Engineer: What surface of the target does the binder cover?

Analyst: The target is the ubiquitin 3 binding protein But2 C-terminal domain-containing protein from Arthrodermataceae, possibly just one domain of it. The binder lies across a surface made mostly of loops, including aromatic residues, a greasy stretch near the N-terminus and a segment near the C-terminus. All structures and outcomes here are computed, so any change in binding is a prediction rather than a measurement.

Engineer: The target sequence is: MKFTALLVSAAAVVLAAPTPNSNNAEIEARNIRIVSPKDTFLHYINTGETNHDVYSKPLVVKNGKAAEETSAVVTFSFDGSLANRRCRLRFDTSPGDISKGSQQLDVFSVINPPTWPIQKPFSRDQQRGRIYVQVPGPAQWVQSYNGYPEFDCPVNKLIGYEFVGVYDYDIIDWAVGSTGPSIEVL

The starting design, a 68-residue minibinder with two main helices, is: FKINLGSKKSAEEHYEEFQEFMRKQREEFQKKAEEKGVSLEELNAFGNQMAEMHREFKEQMKEFAESQ

Co-folded model of the target and the binder:
Amino acid sequence: MKFTALLVSAAAVVLAAPTPNSNNAEIEARNIRIVSPKDTFLHYINTGETNHDVYSKPLVVKNGKAAEETSAVVTFSFDGSLANRRCRLRFDTSPGDISKGSQQLDVFSVINPPTWPIQKPFSRDQQRGRIYVQVPGPAQWVQSYNGYPEFDCPVNKLIGYEFVGVYDYDIIDWAVGSTGPSIEVL
Amino acid sequence: FKINLGSKKSAEEHYEEFQEFMRKQREEFQKKAEEKGVSLEELNAFGNQMAEMHREFKEQMKEFAESQ
């Protein structure tokens, strides 16, 4: 019996990560369930400014100039429909996305996930891991903590993650709401 | 998706409209996937199409910024 009772409240089937292998793709893709981001924000690390300008400049910039250093904050909204399910944080890119420099991002959960307009500042919570962002394709987890990328699906909750450039130089940009982070329902 | 450069909408308003359009595209694809299933090839094609639309939107936003 196929499990069909799970309906995604705010999510859509997400984006191709190119696969290098030919296999029985029809079966593997048939029931993929993805929660897409609710919102995405640009965050200036040194001032704390967080805004919605995710359409005119790269999202994650680290270039040695403190005033230009940014991270991205991505939120996901869950109603109660995924109670008792497992979730997996994904990060997928397509051709045309950008990953230069170290190509690595530290992934933090956040406290007070932002909404637009900004009501109160978010704060960095726990580091969940570090990813290497290839283009195209799925990111690789270089380090992970507390069972990530898998976790219990949130229930009736807004959650968020901050993606922060690592080492000396990063320019990482993706098609907001289409590529980049998403959550797969297992 | 095309922004109307003659409108009085802000950059933020154009972005919100584009994101709603993209959300609807994902919902339609999700319904198809749940009803009929999709191959990895179809999933990849949809993702590439969505990424292309985002790239085109970003180019339109550059044009919008220059018109202000």

Each variant is compared with its parent, the best design up to that point. What happens with aspartate in place of the binder's Ser39, in the loop between the helices?

Analyst: The calculation disfavors it. Ser39 only grazes the target's Glu26 and Ala29, and the variant cannot be placed reliably on the target. A negative charge near that glutamate may be unwelcome.

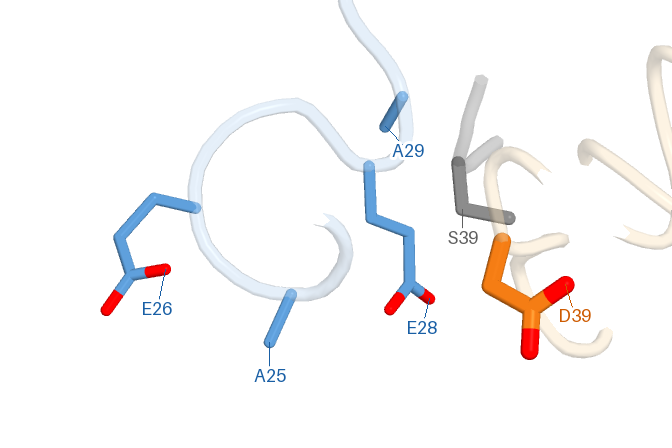
Aspartate in place of Ser39 near the target's Glu26, Glu28 and Ala29, with the old side chain gray, the new one orange and target residues blue. These views use one predicted model apiece and draw its polar contacts as dashes; some don't hold up in repeat predictions, and the text doesn't count them.

Engineer: And arginine in place of Glu12, in the first helix?

Analyst: That is predicted to bind more weakly. Glu12 rests against the target's His52 and Trp116 and hydrogen-bonds to both, whereas the variant has no dependable docking. A carboxylate can accept hydrogen bonds from ring NH groups, a job arginine cannot take over.

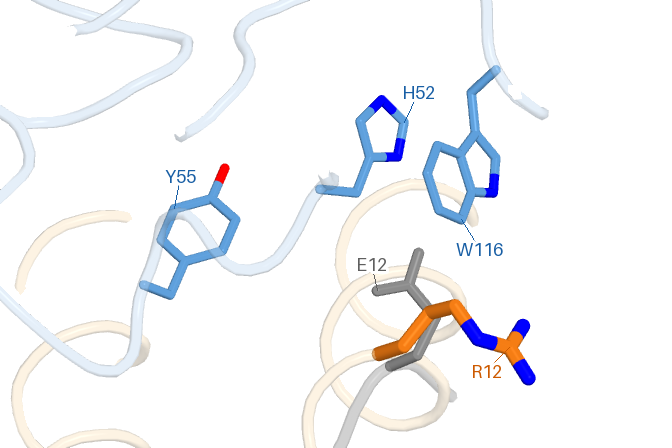
Arginine in place of Glu12, with the target's His52, Tyr55 and Trp116.

Engineer: Farther along that helix, what about tyrosine in place of Arg26?

Analyst: A weaker binder is expected. Arg26 hydrogen-bonds to the backbone of the target's Gly177, and with tyrosine the binding geometry becomes uncertain. A stiff ring probably cannot reproduce the reach of that flexible donor.

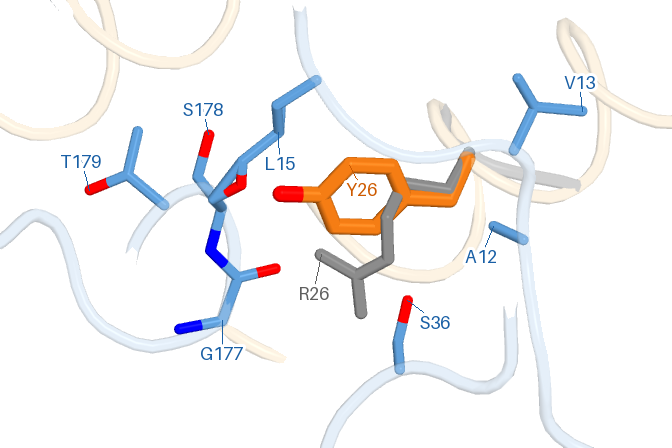
Tyrosine in place of Arg26, overlaid on the parent's pose, near the target's Val13, Ser36 and Gly177.

Engineer: Suppose we have methionine in place of Glu12, with isoleucine in place of Ala45 in the second helix?

Analyst: The pair is predicted to diminish binding, and no clear arrangement emerges. Methionine lacks the carboxylate that bonds to the target's His52 and Trp116, while Ala45 has no regular contact to lose. That makes position 12 the likelier cause, though the two effects cannot be separated.

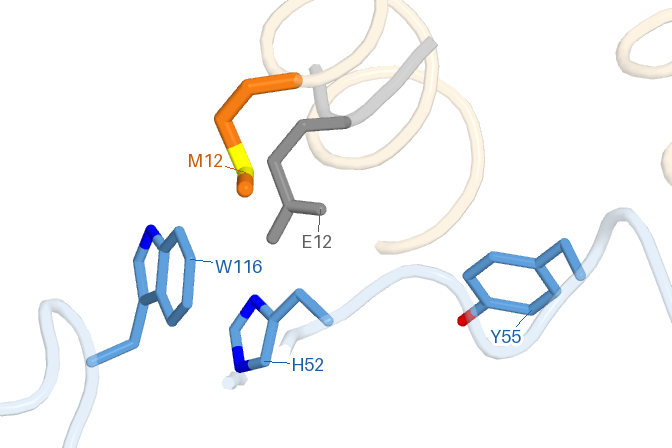
Methionine in place of Glu12, with the target's His52, Tyr55 and Trp116.

Engineer: How does aspartate in place of Ala11 fare, early in the first helix?

Analyst: It is disfavored by the calculation. Ala11 sits against the target's Tyr55, and the variant finds no convincing position. Pressing a charge against that ring would plausibly cost hydration without offering much in return.

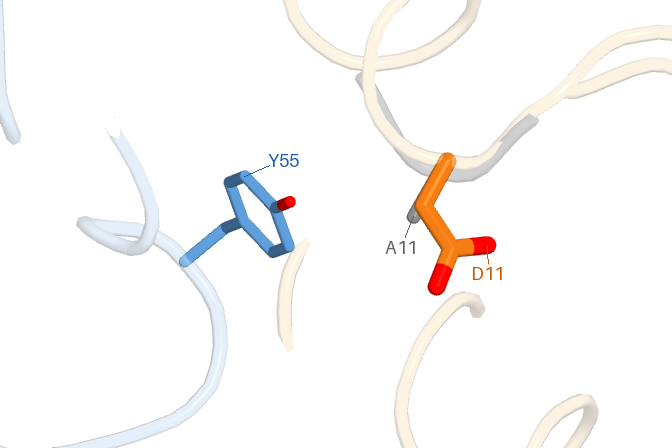
Aspartate in place of Ala11, overlaid on the parent's pose, beside the target's Tyr55.

Engineer: What about arginine in place of Glu16, in the same helix?

Analyst: This variant is expected to be a weaker binder, and its placement is unresolved. Glu16 merely brushes the target's Trp116. The charge reversal might matter, but so faint a contact does not explain the result.

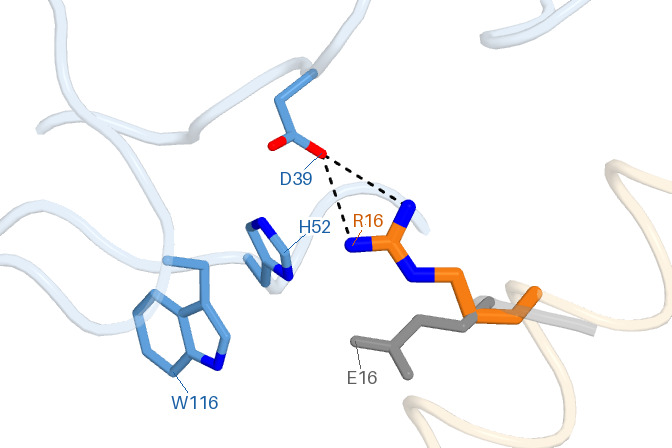
Arginine in place of Glu16, with the target's Asp39, His52 and Trp116.

Engineer: Take phenylalanine in place of both Met22, in the first helix, and Leu40, in the second.

Analyst: Together they are predicted to bind more weakly. In the parent, Met22 makes no consistent contact and Leu40 leans on the target's Ala29. The variant gives no trustworthy complex. The rings may be too bulky, but neither can be blamed individually.

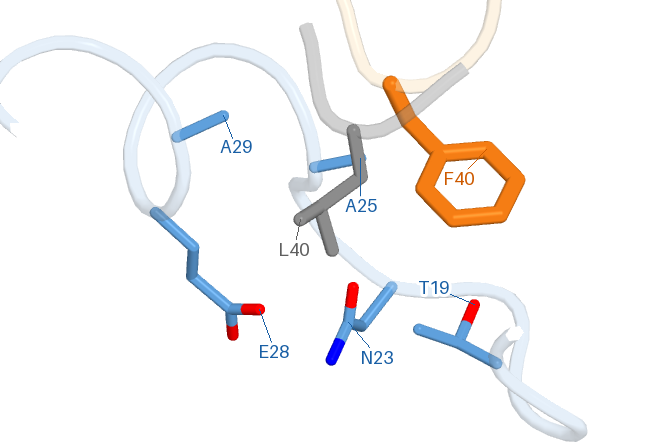
Phenylalanine in place of Leu40, overlaid on the parent's pose, near the target's Ala25, Glu28 and Ala29.

Engineer: And lysine in place of Glu12?

Analyst: Lysine is predicted to diminish binding, again leaving the docking uncertain. Like arginine, it puts a positively charged donor where glutamate offers acceptors to the target's His52 and Trp116, so the same mismatch probably applies.

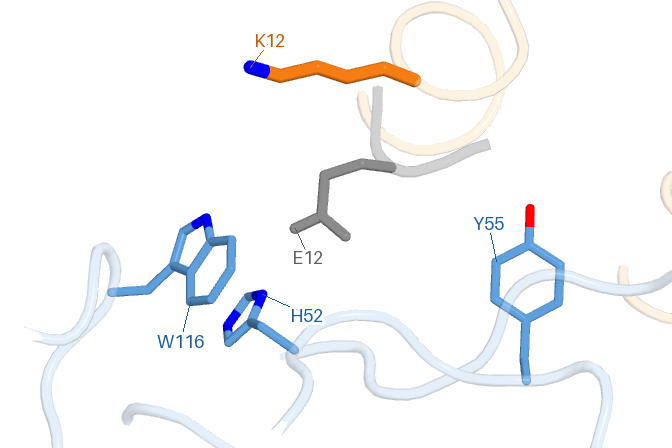
Lysine in place of Glu12, with the target's His52, Tyr55 and Trp116.

Engineer: What comes of serine in place of Glu16, plus aspartate in place of Glu41 in the second helix?

Analyst: The calculation disfavors the combination. Glu16 just skims the target's Trp116 and Glu41 has no lasting contact, yet the variant has no reliable placement. Both new residues suit helices less well than glutamate, which is one possible explanation.

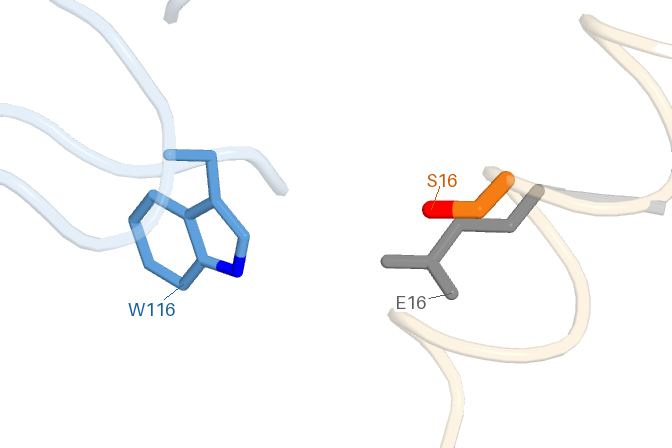
Serine in place of Glu16, beside the target's Trp116.

Engineer: How about tyrosine in place of Glu16, alone?

Analyst: It too is expected to be a weaker binder. Glutamate's light touch on the target's Trp116 gives way to an uncertain complex, with no evidence of ring stacking. Every replacement tried here removes a negative charge, which may matter, but the contacts leave the reason open.

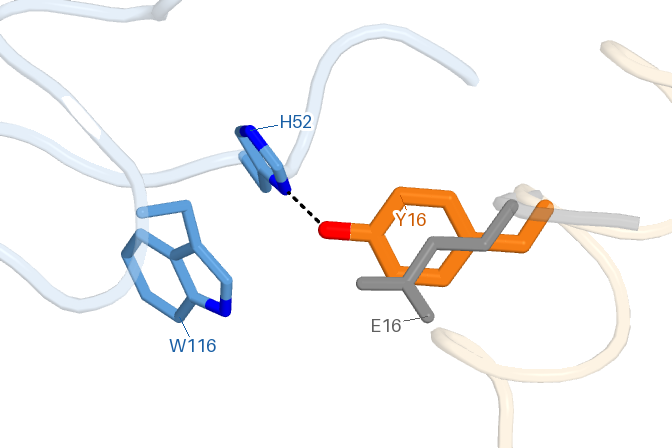
Tyrosine in place of Glu16, with the target's His52 and Trp116.

Engineer: In the second helix, what does phenylalanine in place of His54 do?

Analyst: It is predicted to bind far more tightly, and this variant becomes the parent. His54 lies against the target's Ala175 and Val176 and hydrogen-bonds to the Val176 backbone. Phenylalanine gives up that bond, keeps both packing partners and also reaches the target's Tyr55.

The binder settles differently, so its Ala51 backbone now bonds to the target's Ser178, while its Leu40 loosens from Ala29. I infer that a nonpolar ring linking these hydrophobic side chains is worth more than the histidine's hydrogen bond.

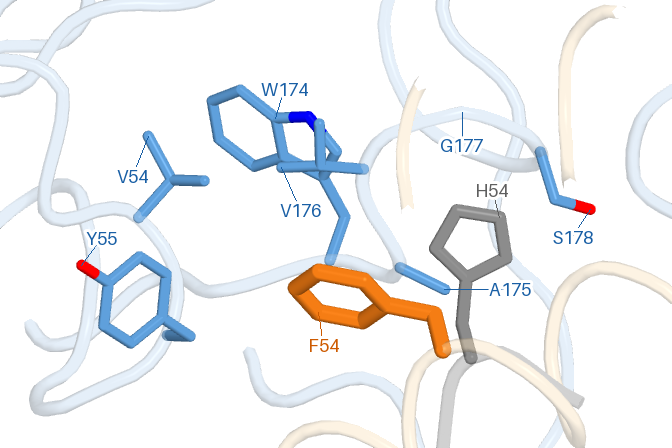
Phenylalanine in place of His54, with the target's Tyr55, Ala175, Val176 and Ser178.

Engineer: With Phe54 carried forward, what about proline in place of Glu27, in the first helix?

Analyst: A much weaker binder is expected, with no credible docking. Glu27 has no persistent target contact, so the damage is probably structural. Proline lacks the backbone NH a helix needs and could distort it right beside the binder's Arg26.

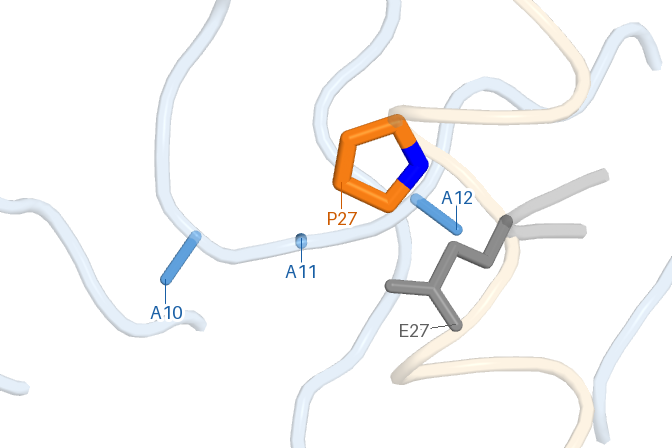
Proline in place of Glu27, overlaid on the parent's pose, near the target's Ala10, Ala11 and Ala12.

Engineer: And leucine in place of Glu12?

Analyst: That is predicted to diminish binding sharply. The hydrogen bonds and packing with the target's His52 and Trp116 disappear, and leucine only grazes Tyr55. The binder moves, bringing its Gln30 against the target's Leu6, which apparently does not compensate. None of the replacements tried at position 12 can accept hydrogen bonds as glutamate does.

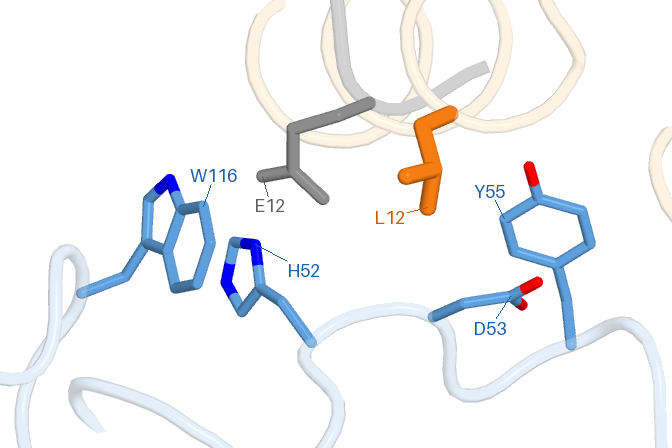
Leucine in place of Glu12, with the target's His52, Tyr55 and Trp116.

Engineer: What if the second helix has threonine in place of Asn44 and histidine back in place of Phe54?

Analyst: The calculation strongly disfavors that. Threonine loses the contact Asn44 makes with the target's Pro18. Histidine recovers the bond to the Val176 backbone but loses Tyr55, which the binder's Ala11 meets again as the complex rearranges. This fits the earlier preference for phenylalanine, although threonine may contribute.

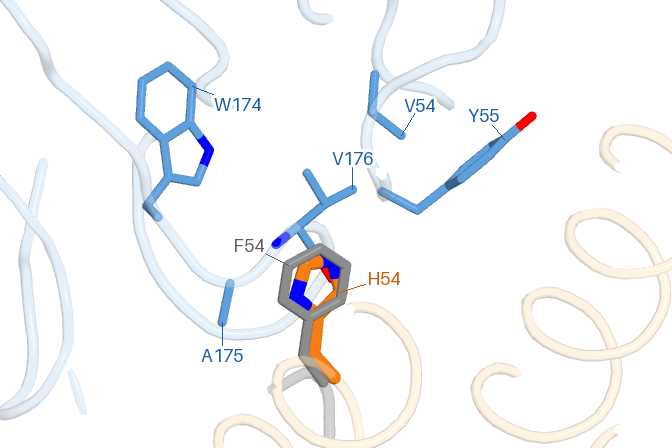
Histidine in place of Phe54, with the target's Tyr55, Ala175 and Val176.

Engineer: In the first helix, consider glutamine in place of Met22 and asparagine in place of Gln30.

Analyst: This pair is predicted to boost binding, and both replacements join Phe54 in the new parent. Met22 hardly reaches the target's Val176 and Gly177, whereas Gln22 hydrogen-bonds to the Val176 backbone. Gln30 rests on the target's Val13, but with the binder repositioned, Asn30 lies against Leu7 and bonds to its backbone.

Amide side chains suit loops whose backbone groups are free to pair, which may explain the gain. Neither replacement appears alone, so the credit stays with the pair.

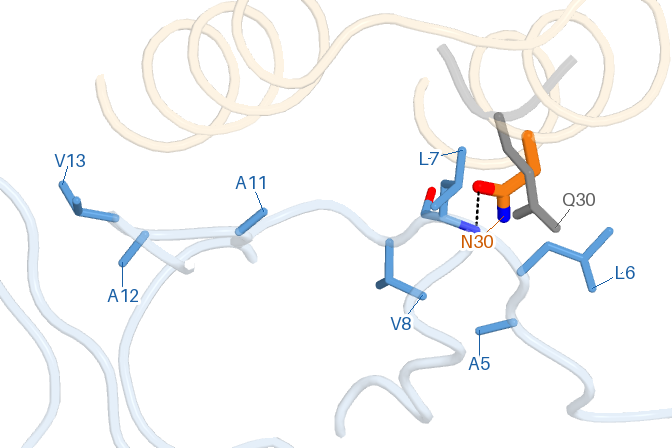
Asparagine in place of Gln30, with the target's Leu6, Leu7 and Val13.

Engineer: Around the connecting loop, what about alanine in place of Val38 and glutamate in place of Leu40?

Analyst: Predicted binding is essentially unchanged, so the parent stays. Position 38 makes no regular contact either way, and glutamate loses only the faint touch of Leu40 on the target's Leu15 and Ala29. The binder shifts, but this corner seems to contribute little in the current parent.

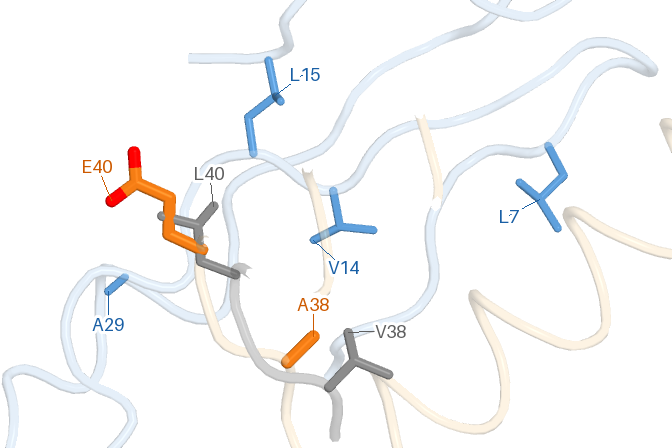
Glutamate in place of Leu40 and alanine in place of Val38, near the target's Leu15 and Ala29.

Engineer: And glutamine in place of Met50, in the second helix?

Analyst: It is predicted to bind more weakly. Met50 brushes the target's Gly177 and Ser178, and glutamine brushes only Ser178. The binder also changes position, and its Gln22 loses the bond to the Val176 backbone. Methionine may therefore help indirectly, by holding that region in place.

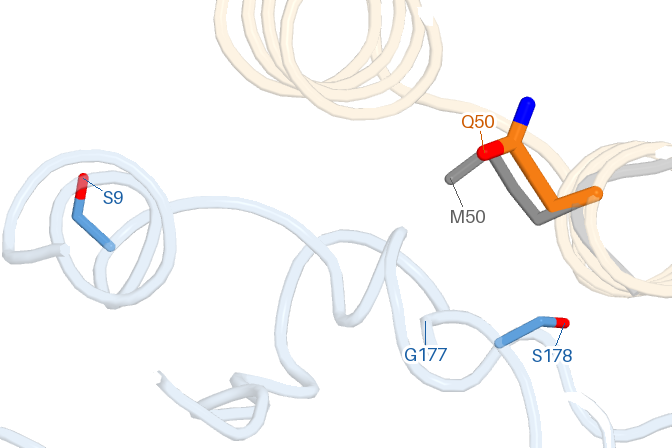
Glutamine in place of Met50, with the target's Gly177 and Ser178.

Engineer: Which design comes out best overall?

Analyst: The one carrying Gln22, Asn30 and Phe54, which has a confidently modelled interface and is predicted to bind far more tightly than the start.

Its sequence is: FKINLGSKKSAEEHYEEFQEFQRKQREEFNKKAEEKGVSLEELNAFGNQMAEMFREFKEQMKEFAESQ

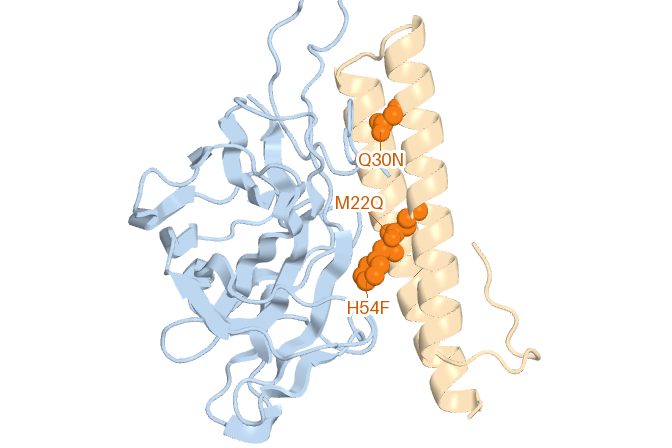
The whole final complex, with the target pale blue, the binder pale orange and the side chains that differ from the start as orange spheres.

Engineer: So what does this target want from a binder?

Analyst: The predictions favor nonpolar packing around the target's Tyr55, supplied by the binder's Tyr15, Phe57, Met61 and Phe54, the last also covering Ala175 and Val176. Beside that patch, they favor glutamate at binder position 12 to bond with His52 and Trp116.

They also favor polar side chains that reach the target's loop backbones: Arg26 to Gly177 and, judged as a pair, Gln22 to Val176 and Asn30 to Leu7. The final model adds salt bridges from the binder's Arg55 and Lys58 to the target's Asp97 and Asp173, respectively, though no variant tests them.

The calculation disfavors positive or greasy residues at binder position 12, histidine at 54, tyrosine at 26, aspartate at 11 or 39, and proline at 27 within the helix. It also favors keeping Glu16 and Met50, even though both make only slight contact with the target.